# Side-chain recognition between a minibinder and a PqqD family protein

A binder for this site on a PqqD family protein from Bacteroidales must suit two kinds of surface at once. The target's helices present leucine, valine and alanine side chains, and close beside them lie charged groups and exposed backbone. Covering nonpolar surface releases water favorably, whereas covering a polar group costs energy unless it receives a new partner. The problem is to meet both demands with the side chains of a 63-residue helical minibinder.

The structures and binding outcomes described here are all computational predictions, and none comes from an experiment.

Target sequence, which may be one domain of the protein: MSIQFPILNISLSNLSSQVLEETHIGDLWDYPGDNSIFEEYYNNQKYVDQSGHIFKIIGKRKSNFINSIIHFNKKELIFEDCGETISFSVLKDFLINRYNSLDDNLAKSVLIRLTKQSKNIKDLIG

Starting binder sequence: MRRYRAVRLALRQLEARIGGDAEAYRDALEILLENYLEGLIDGEEAARFADRLREVYERGRRR

Co-folded model of the target and the binder:
């Protein structure tokens, strides 16, 4: 299984100030240390990668020796391959709907416009 | 501020589009200008965001 990062959360239909920075994951260690935030906004959530493949976070585990040193003993995310893909049009519609829920008019304006201008899944994720 | 957190996601997406591409950079600046003209950002914010976009563009060009 080869996840093409960055990946995008597709479980959260609405965004809040506490989730806005947590929609994208850039590598296996890209999550906050606060366990309650991890359990609420990361664990058991589904993500789409750059190729449209869907993965689910199912936990965290201790990294190998070298990665433990590099990442200061931070556990790495465990992903389950869902065996599914998402089409460009479905992801685009999902994101337009998600971004329409934003209460910040600037962010809403920019994100909806960029989403509407996107040509492929990589554009949609960023 | 909540405003800046929401805008950070928007800026991330703008920056991802540029990647050293002059046409994408111009499009990003047009989006920024439109938001300024609509009153969604003020002149100081517009200048700050424009500076950041220029930095991203110039970094991408060197690759």

Each trial makes one or two substitutions in the baseline, the best binder so far, and is judged against it.

Trial 1. R8Y and L40F are applied together. Binder R8, in helix 1, forms a salt bridge with target E21, while L40, in a binder loop, rests against target N105 and L106. The variant should bind less avidly than the baseline and is set aside. It cannot be placed reliably on the target, and the effects of removing a charge and enlarging a loop residue cannot be separated here.

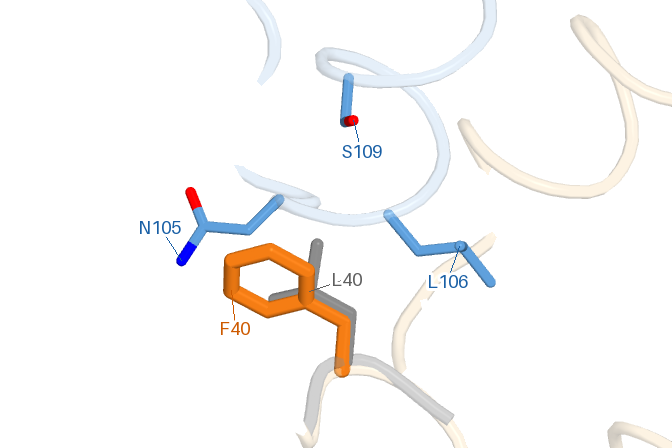
L40F near target N105, L106 and S109, with the variant laid onto the baseline pose, the old side chain in gray, the new one in orange and target residues in blue. Dashes in these pictures mark polar contacts in a single prediction; the discussion ignores those that don't recur across predictions.

Trial 2. Q13H and R17I alter helix 1. Binder Q13 hydrogen-bonds to target H24 and the backbone of I125, and touches L111. Binder R17 lies along target L114 and hydrogen-bonds to its backbone and to S118. With both substitutions in place, the binder is predicted to hold the target more loosely, so the baseline stands. No dependable binding geometry emerges. Isoleucine has no side-chain donor and histidine holds its polar atoms differently from glutamine, so either could disrupt the hydrogen bonding.

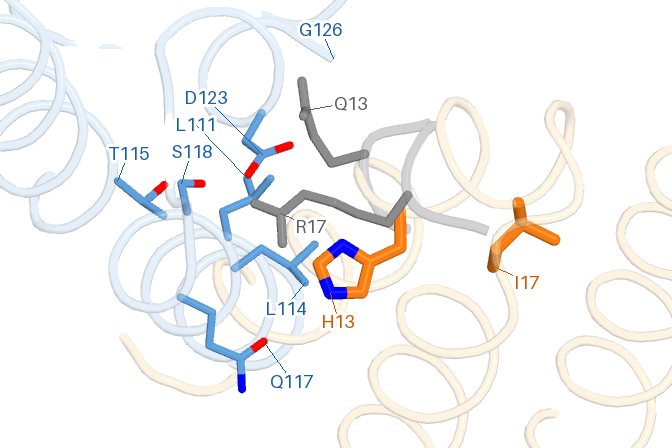
Q13H and R17I laid onto the baseline pose, near target L111, L114, S118 and G126.

Trial 3. R8Y alone replaces the arginine paired with target E21. If it is applied, binding is expected to fall sharply, and it is not kept. The complex is too uncertain to yield contacts, but loss of the salt bridge is a plausible cause, since tyrosine is neutral. Why the penalty is milder alongside L40F remains unexplained.

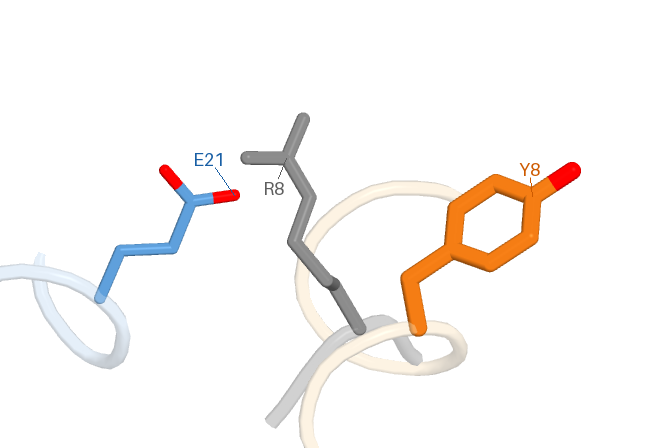
R8Y beside target E21.

Trial 4. V7A and L14V shorten two nonpolar side chains in helix 1. Binder V7 touches target L106, and binder L14 lies against target V110 and L114. The prediction for this pair is that binding is far down, and the baseline is retained. The variant has no well-defined placement. Smaller side chains probably leave nonpolar surface poorly covered, although neither substitution is tested alone.

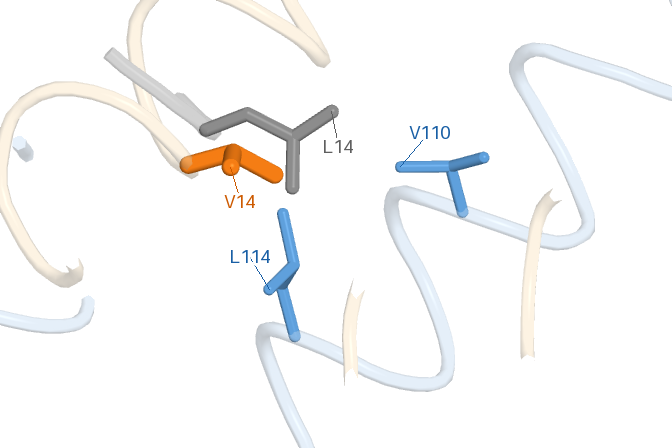
L14V beside target V110 and L114.

Trial 5. L9I exchanges a helix 1 leucine, which contacts target L111, for its isomer. If we introduce it, we should see looser binding, so leucine stays. No trustworthy contacts are available for the variant. Isoleucine branches closer to the backbone and favors helices less, which may matter even though size and hydrophobicity are similar.

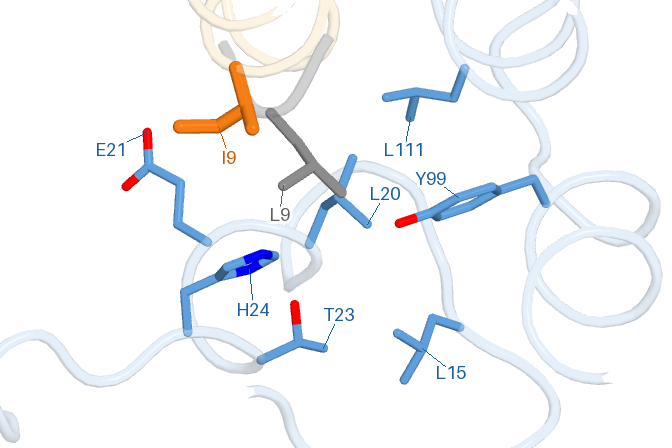
L9I among target L15, L20, H24, Y99 and L111.

Trial 6. L40K puts a positive charge at the loop position that rests on target N105 and L106. This binder should engage the target less avidly than the baseline and is not carried forward. Its position on the target is uncertain. The leucine's nonpolar contact probably contributes something in this design that lysine does not replace.

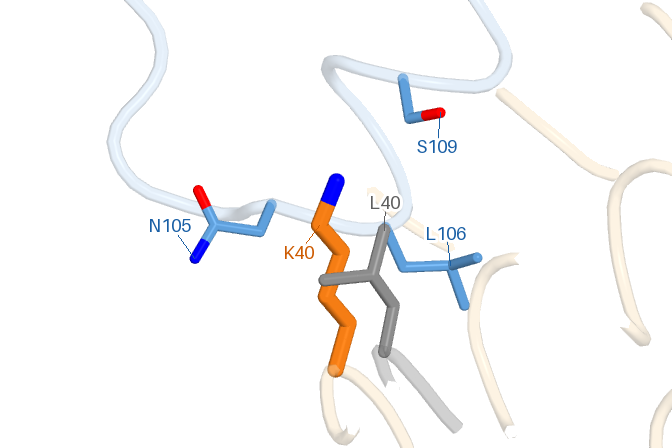
L40K near target N105, L106 and S109.

Trial 7. Q13A removes the helix 1 amide that bonds to target H24 and the I125 backbone. Once it is made, the binder is predicted to bind much more loosely, and glutamine is retained. No reliable complex is obtained. A methyl group can neither form those hydrogen bonds nor reach as far toward target L111, which likely accounts for the loss.

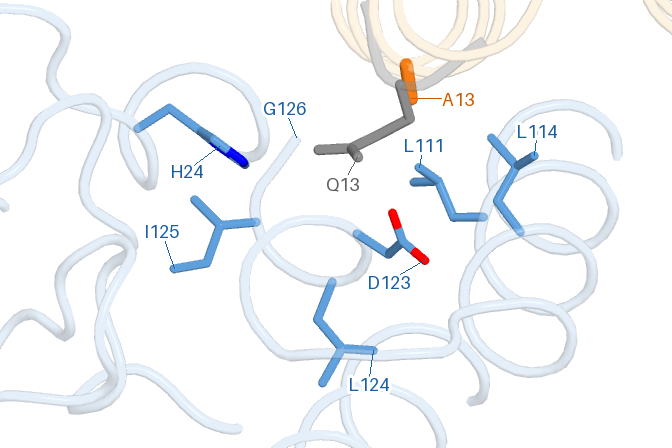
Q13A near target H24, L111, I125 and G126.

Trial 8. R17Q replaces the helix 1 arginine that engages target L114 and S118. If it is applied, computed binding drops steeply, leaving the baseline unchanged. The variant's contacts cannot be assigned with confidence. Glutamine can still donate hydrogen bonds, so the position appears to need more than polarity, perhaps arginine's reach or its charged guanidinium group.

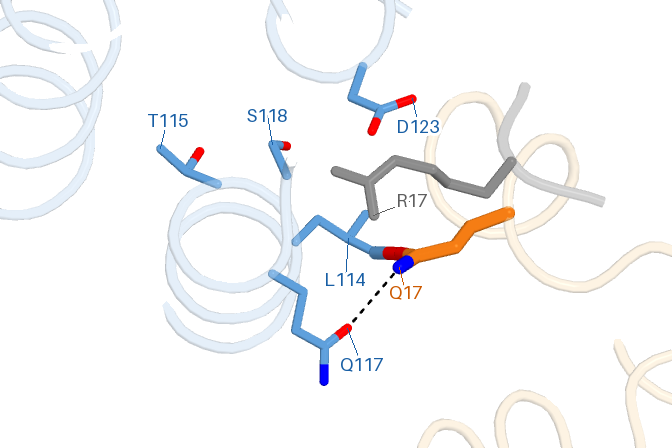
R17Q near target L114, S118 and D123.

Trial 9. I31D places a carboxylate in helix 2, where isoleucine lies against target V110 and R113. The prediction is that binding is down, and the substitution is dropped. No clear binding mode is found. Although aspartate could in principle pair with target R113, the cost of holding a charge against V110 and losing nonpolar contact probably dominates.

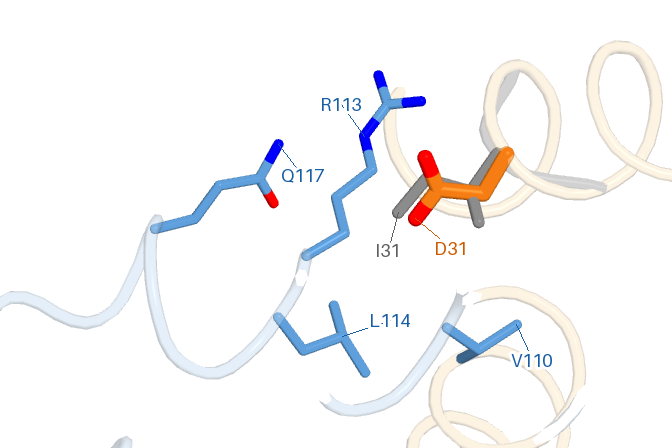
I31D laid onto the baseline pose, near target V110, R113 and L114.

Trial 10. I31F puts an aromatic ring in place of the same isoleucine, next to target V110 and R113. If we introduce it, we should see much tighter binding, and this variant becomes the baseline. Binder F31 covers target L106, A107 and V110, suggesting that the broad ring fits this nonpolar patch better. The surrounding contacts also change. Binder R12 gains a hydrogen bond to target H24, and binder E34 meets target L106. Binder N35 and I41 draw back from that leucine, and binder L40 leaves target N105.

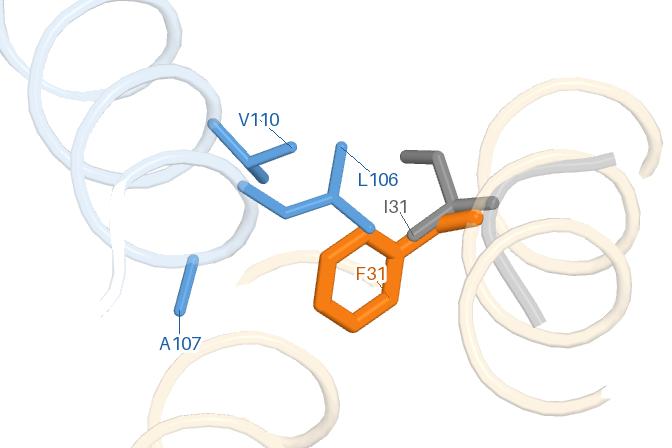
I31F with target L106, A107 and V110, the previous binder laid onto the new pose.

Trial 11. L53F enlarges a helix 3 residue that makes no persistent contact with the target. The variant should bind about as avidly as the baseline, which is kept. Phenylalanine likewise stays clear of the target, the probable reason for the neutral result. A salt bridge between binder R2 and target D103 disappears without evident cost.

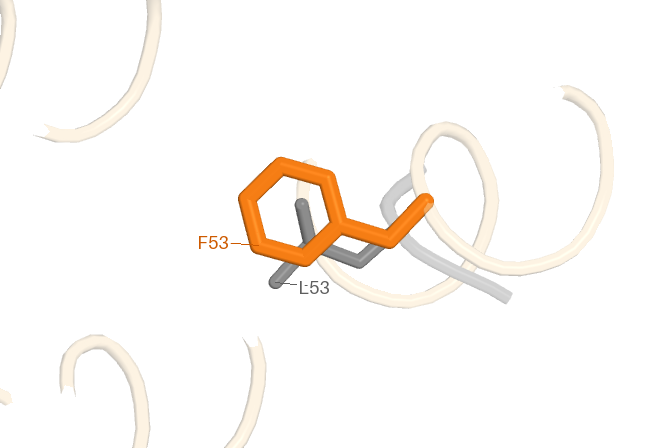
L53F, with no target residue near enough to be drawn.

Trial 12. R2K and V7I are conservative substitutions in helix 1. Binder R2 touches target S17 and pairs with D103, while binder V7 now only grazes target D104 and A107. With both in place, the binder is predicted to bind more tightly, and both enter the baseline. Binder K2 rests on target S16, and binder I7 remains as marginal as the valine. Binder R5 gives up contact with target L20 and gains a salt bridge to E21. That pairing may help, but neither substitution can be credited separately.

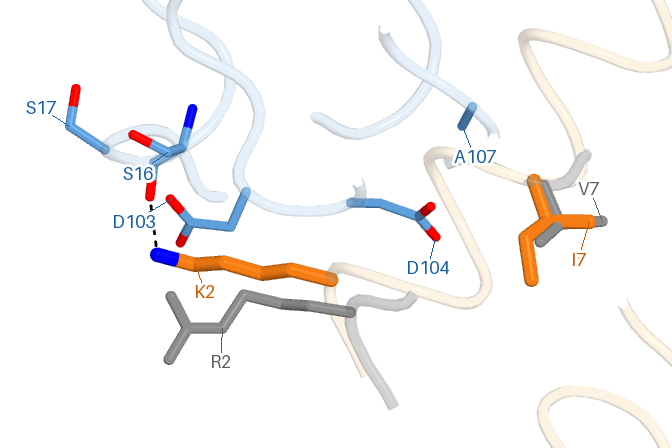
R2K and V7I near target S16, S17, D103, D104 and A107.

Trial 13. L40K is applied to the present baseline, in which the loop leucine only brushes target L106. Binding is expected to go up, and the lysine is carried forward. Binder K40 forms a salt bridge with target D104. In trial 6 the same substitution lowered predicted binding, but there it removed a leucine seated against target N105 and L106. The rearrangement that accompanies I31F seems to leave less to lose, and may bring the carboxylate within reach.

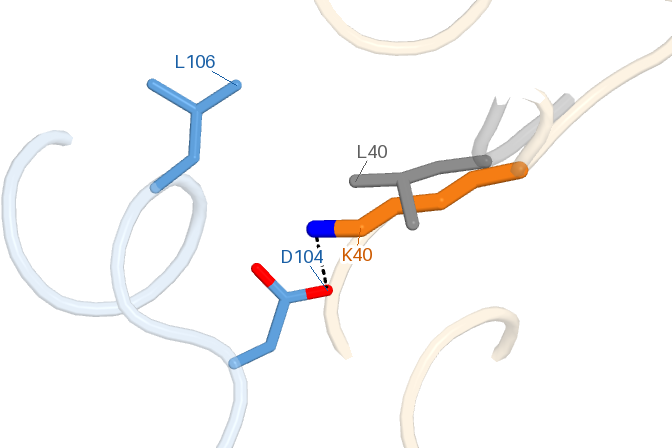
L40K beside target D104 and L106.

Trial 14. A10K and F31W enlarge one residue in each of the first two helices. Binder A10 sits against target A107 and L111, and binder F31 against target L106, A107 and V110. The prediction is that binding is sharply down, so neither is kept. The variant finds no convincing position on the target. Lysine may force charge and bulk into a tight nonpolar space, or tryptophan may overfill its patch, and the trial does not distinguish these.

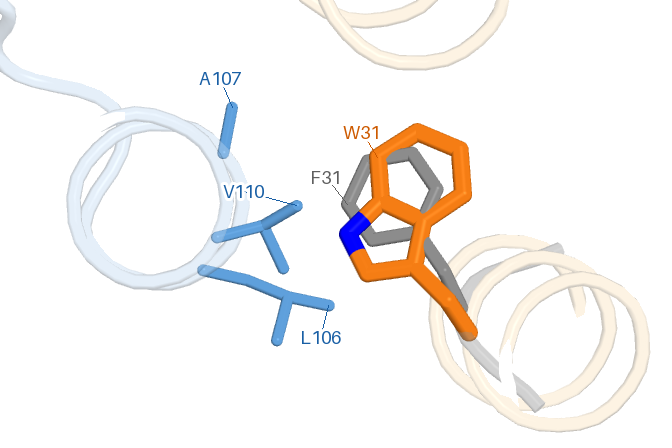
F31W laid onto the baseline pose, beside target L106, A107 and V110.

Trial 15. A16S and R17Y change adjacent residues in helix 1. Binder A16 touches target G126, while binder R17 lies along target L114 and bonds to S118 and the backbones of L114 and D123. If we introduce both, we should see far looser binding, and the baseline stands. The resulting geometry is unreliable. Loss of the arginine's hydrogen bonds would agree with trials 2 and 8, though serine may contribute too.

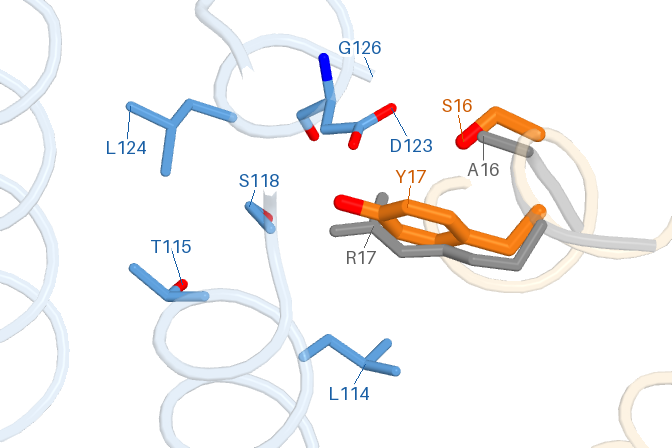
A16S and R17Y laid onto the baseline pose, near target L114, S118, D123 and G126.

Trial 16. N35T alters a helix 2 residue in glancing contact with target L106. The variant should bind about as avidly as the baseline and is not adopted. Threonine touches that leucine just as lightly, and binder K40 settles against target D104. Position 35 seems too peripheral for this exchange to matter.

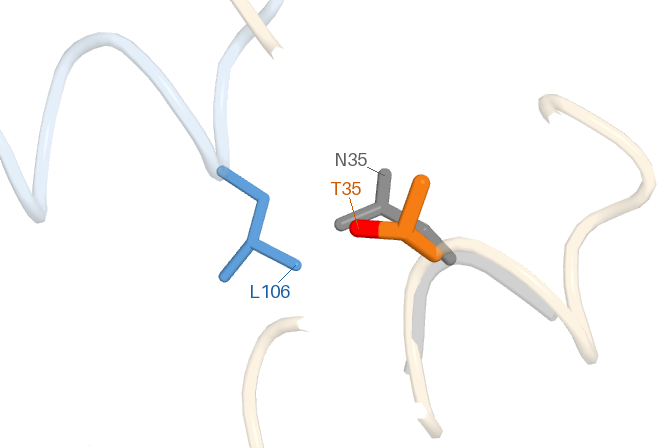
N35T beside target L106.

Trial 17. F31L puts an aliphatic side chain in place of the ring covering target L106, A107 and V110. Once it is made, the binder is predicted to bind far more loosely, so phenylalanine stays. Binder L31 contacts target V110 and R113, as the original isoleucine did, and the binder shifts on the target. Binder R12 loses target H24, and binder R5 loses its bond to the backbone of target S17. New salt bridges, from binder R3 to target D104 and binder R5 to target E22, apparently do not compensate. Hydrophobicity alone seems insufficient without the ring's size and shape.

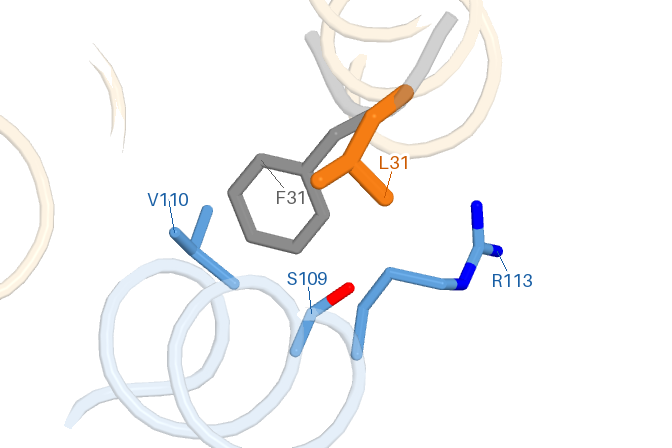
F31L with target S109, V110 and R113, the previous binder laid onto the new pose.

The best design of the series is the baseline established in trial 13. It carries R2K, V7I, I31F and L40K, has a confidently modelled interface, and is predicted to bind far better than the starting binder.

Final binder sequence: MKRYRAIRLALRQLEARIGGDAEAYRDALEFLLENYLEGKIDGEEAARFADRLREVYERGRRR

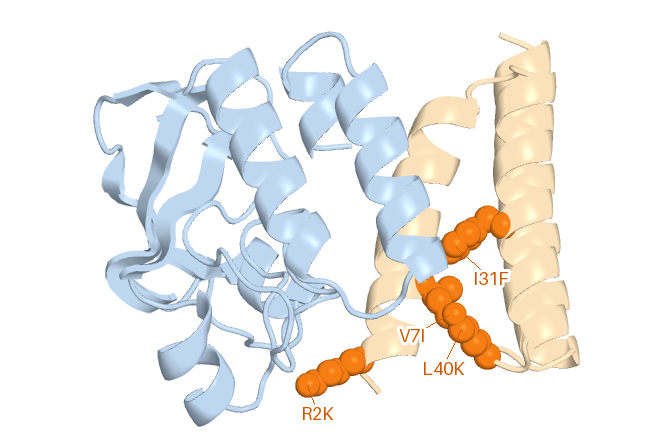
The final complex, with the target in pale blue, the binder in pale orange and the side chains that differ from the start as orange spheres.

The predictions favor a binder that closely covers the target's nonpolar helical face, from L106 to L114. Binder L9, A10 and L14 do this from helix 1, and F31 from helix 2. Phenylalanine at position 31 gives the largest predicted gain, with isoleucine, leucine and aspartate all poorer. Even the isomer of leucine is disfavored at position 9. Shortening positions 7 and 14, or enlarging positions 10 and 31, is also disfavored, although that evidence comes only from pairs.

Beside this face, the predictions favor long polar side chains that reach the target's backbone: binder Q13 for target I125, and binder R17 for target L114 and D123, with a further bond to S118. Every variant that replaces either fares worse. At the rim, the final model pairs binder R5 with target E21, binder R12 with target H24, binder D27 with target R113, and binder K40 with target D104. Rim preferences appear to depend on the rest of the interface, since binder R8 matters at the start but is not among the final contacts, and K40 helps only in the later baseline. Positions 35 and 53 tolerate the substitutions tried. The favored course is to fit the nonpolar patch, keep charge out of it, preserve the backbone hydrogen bonds, and then choose rim charges for the pose that results.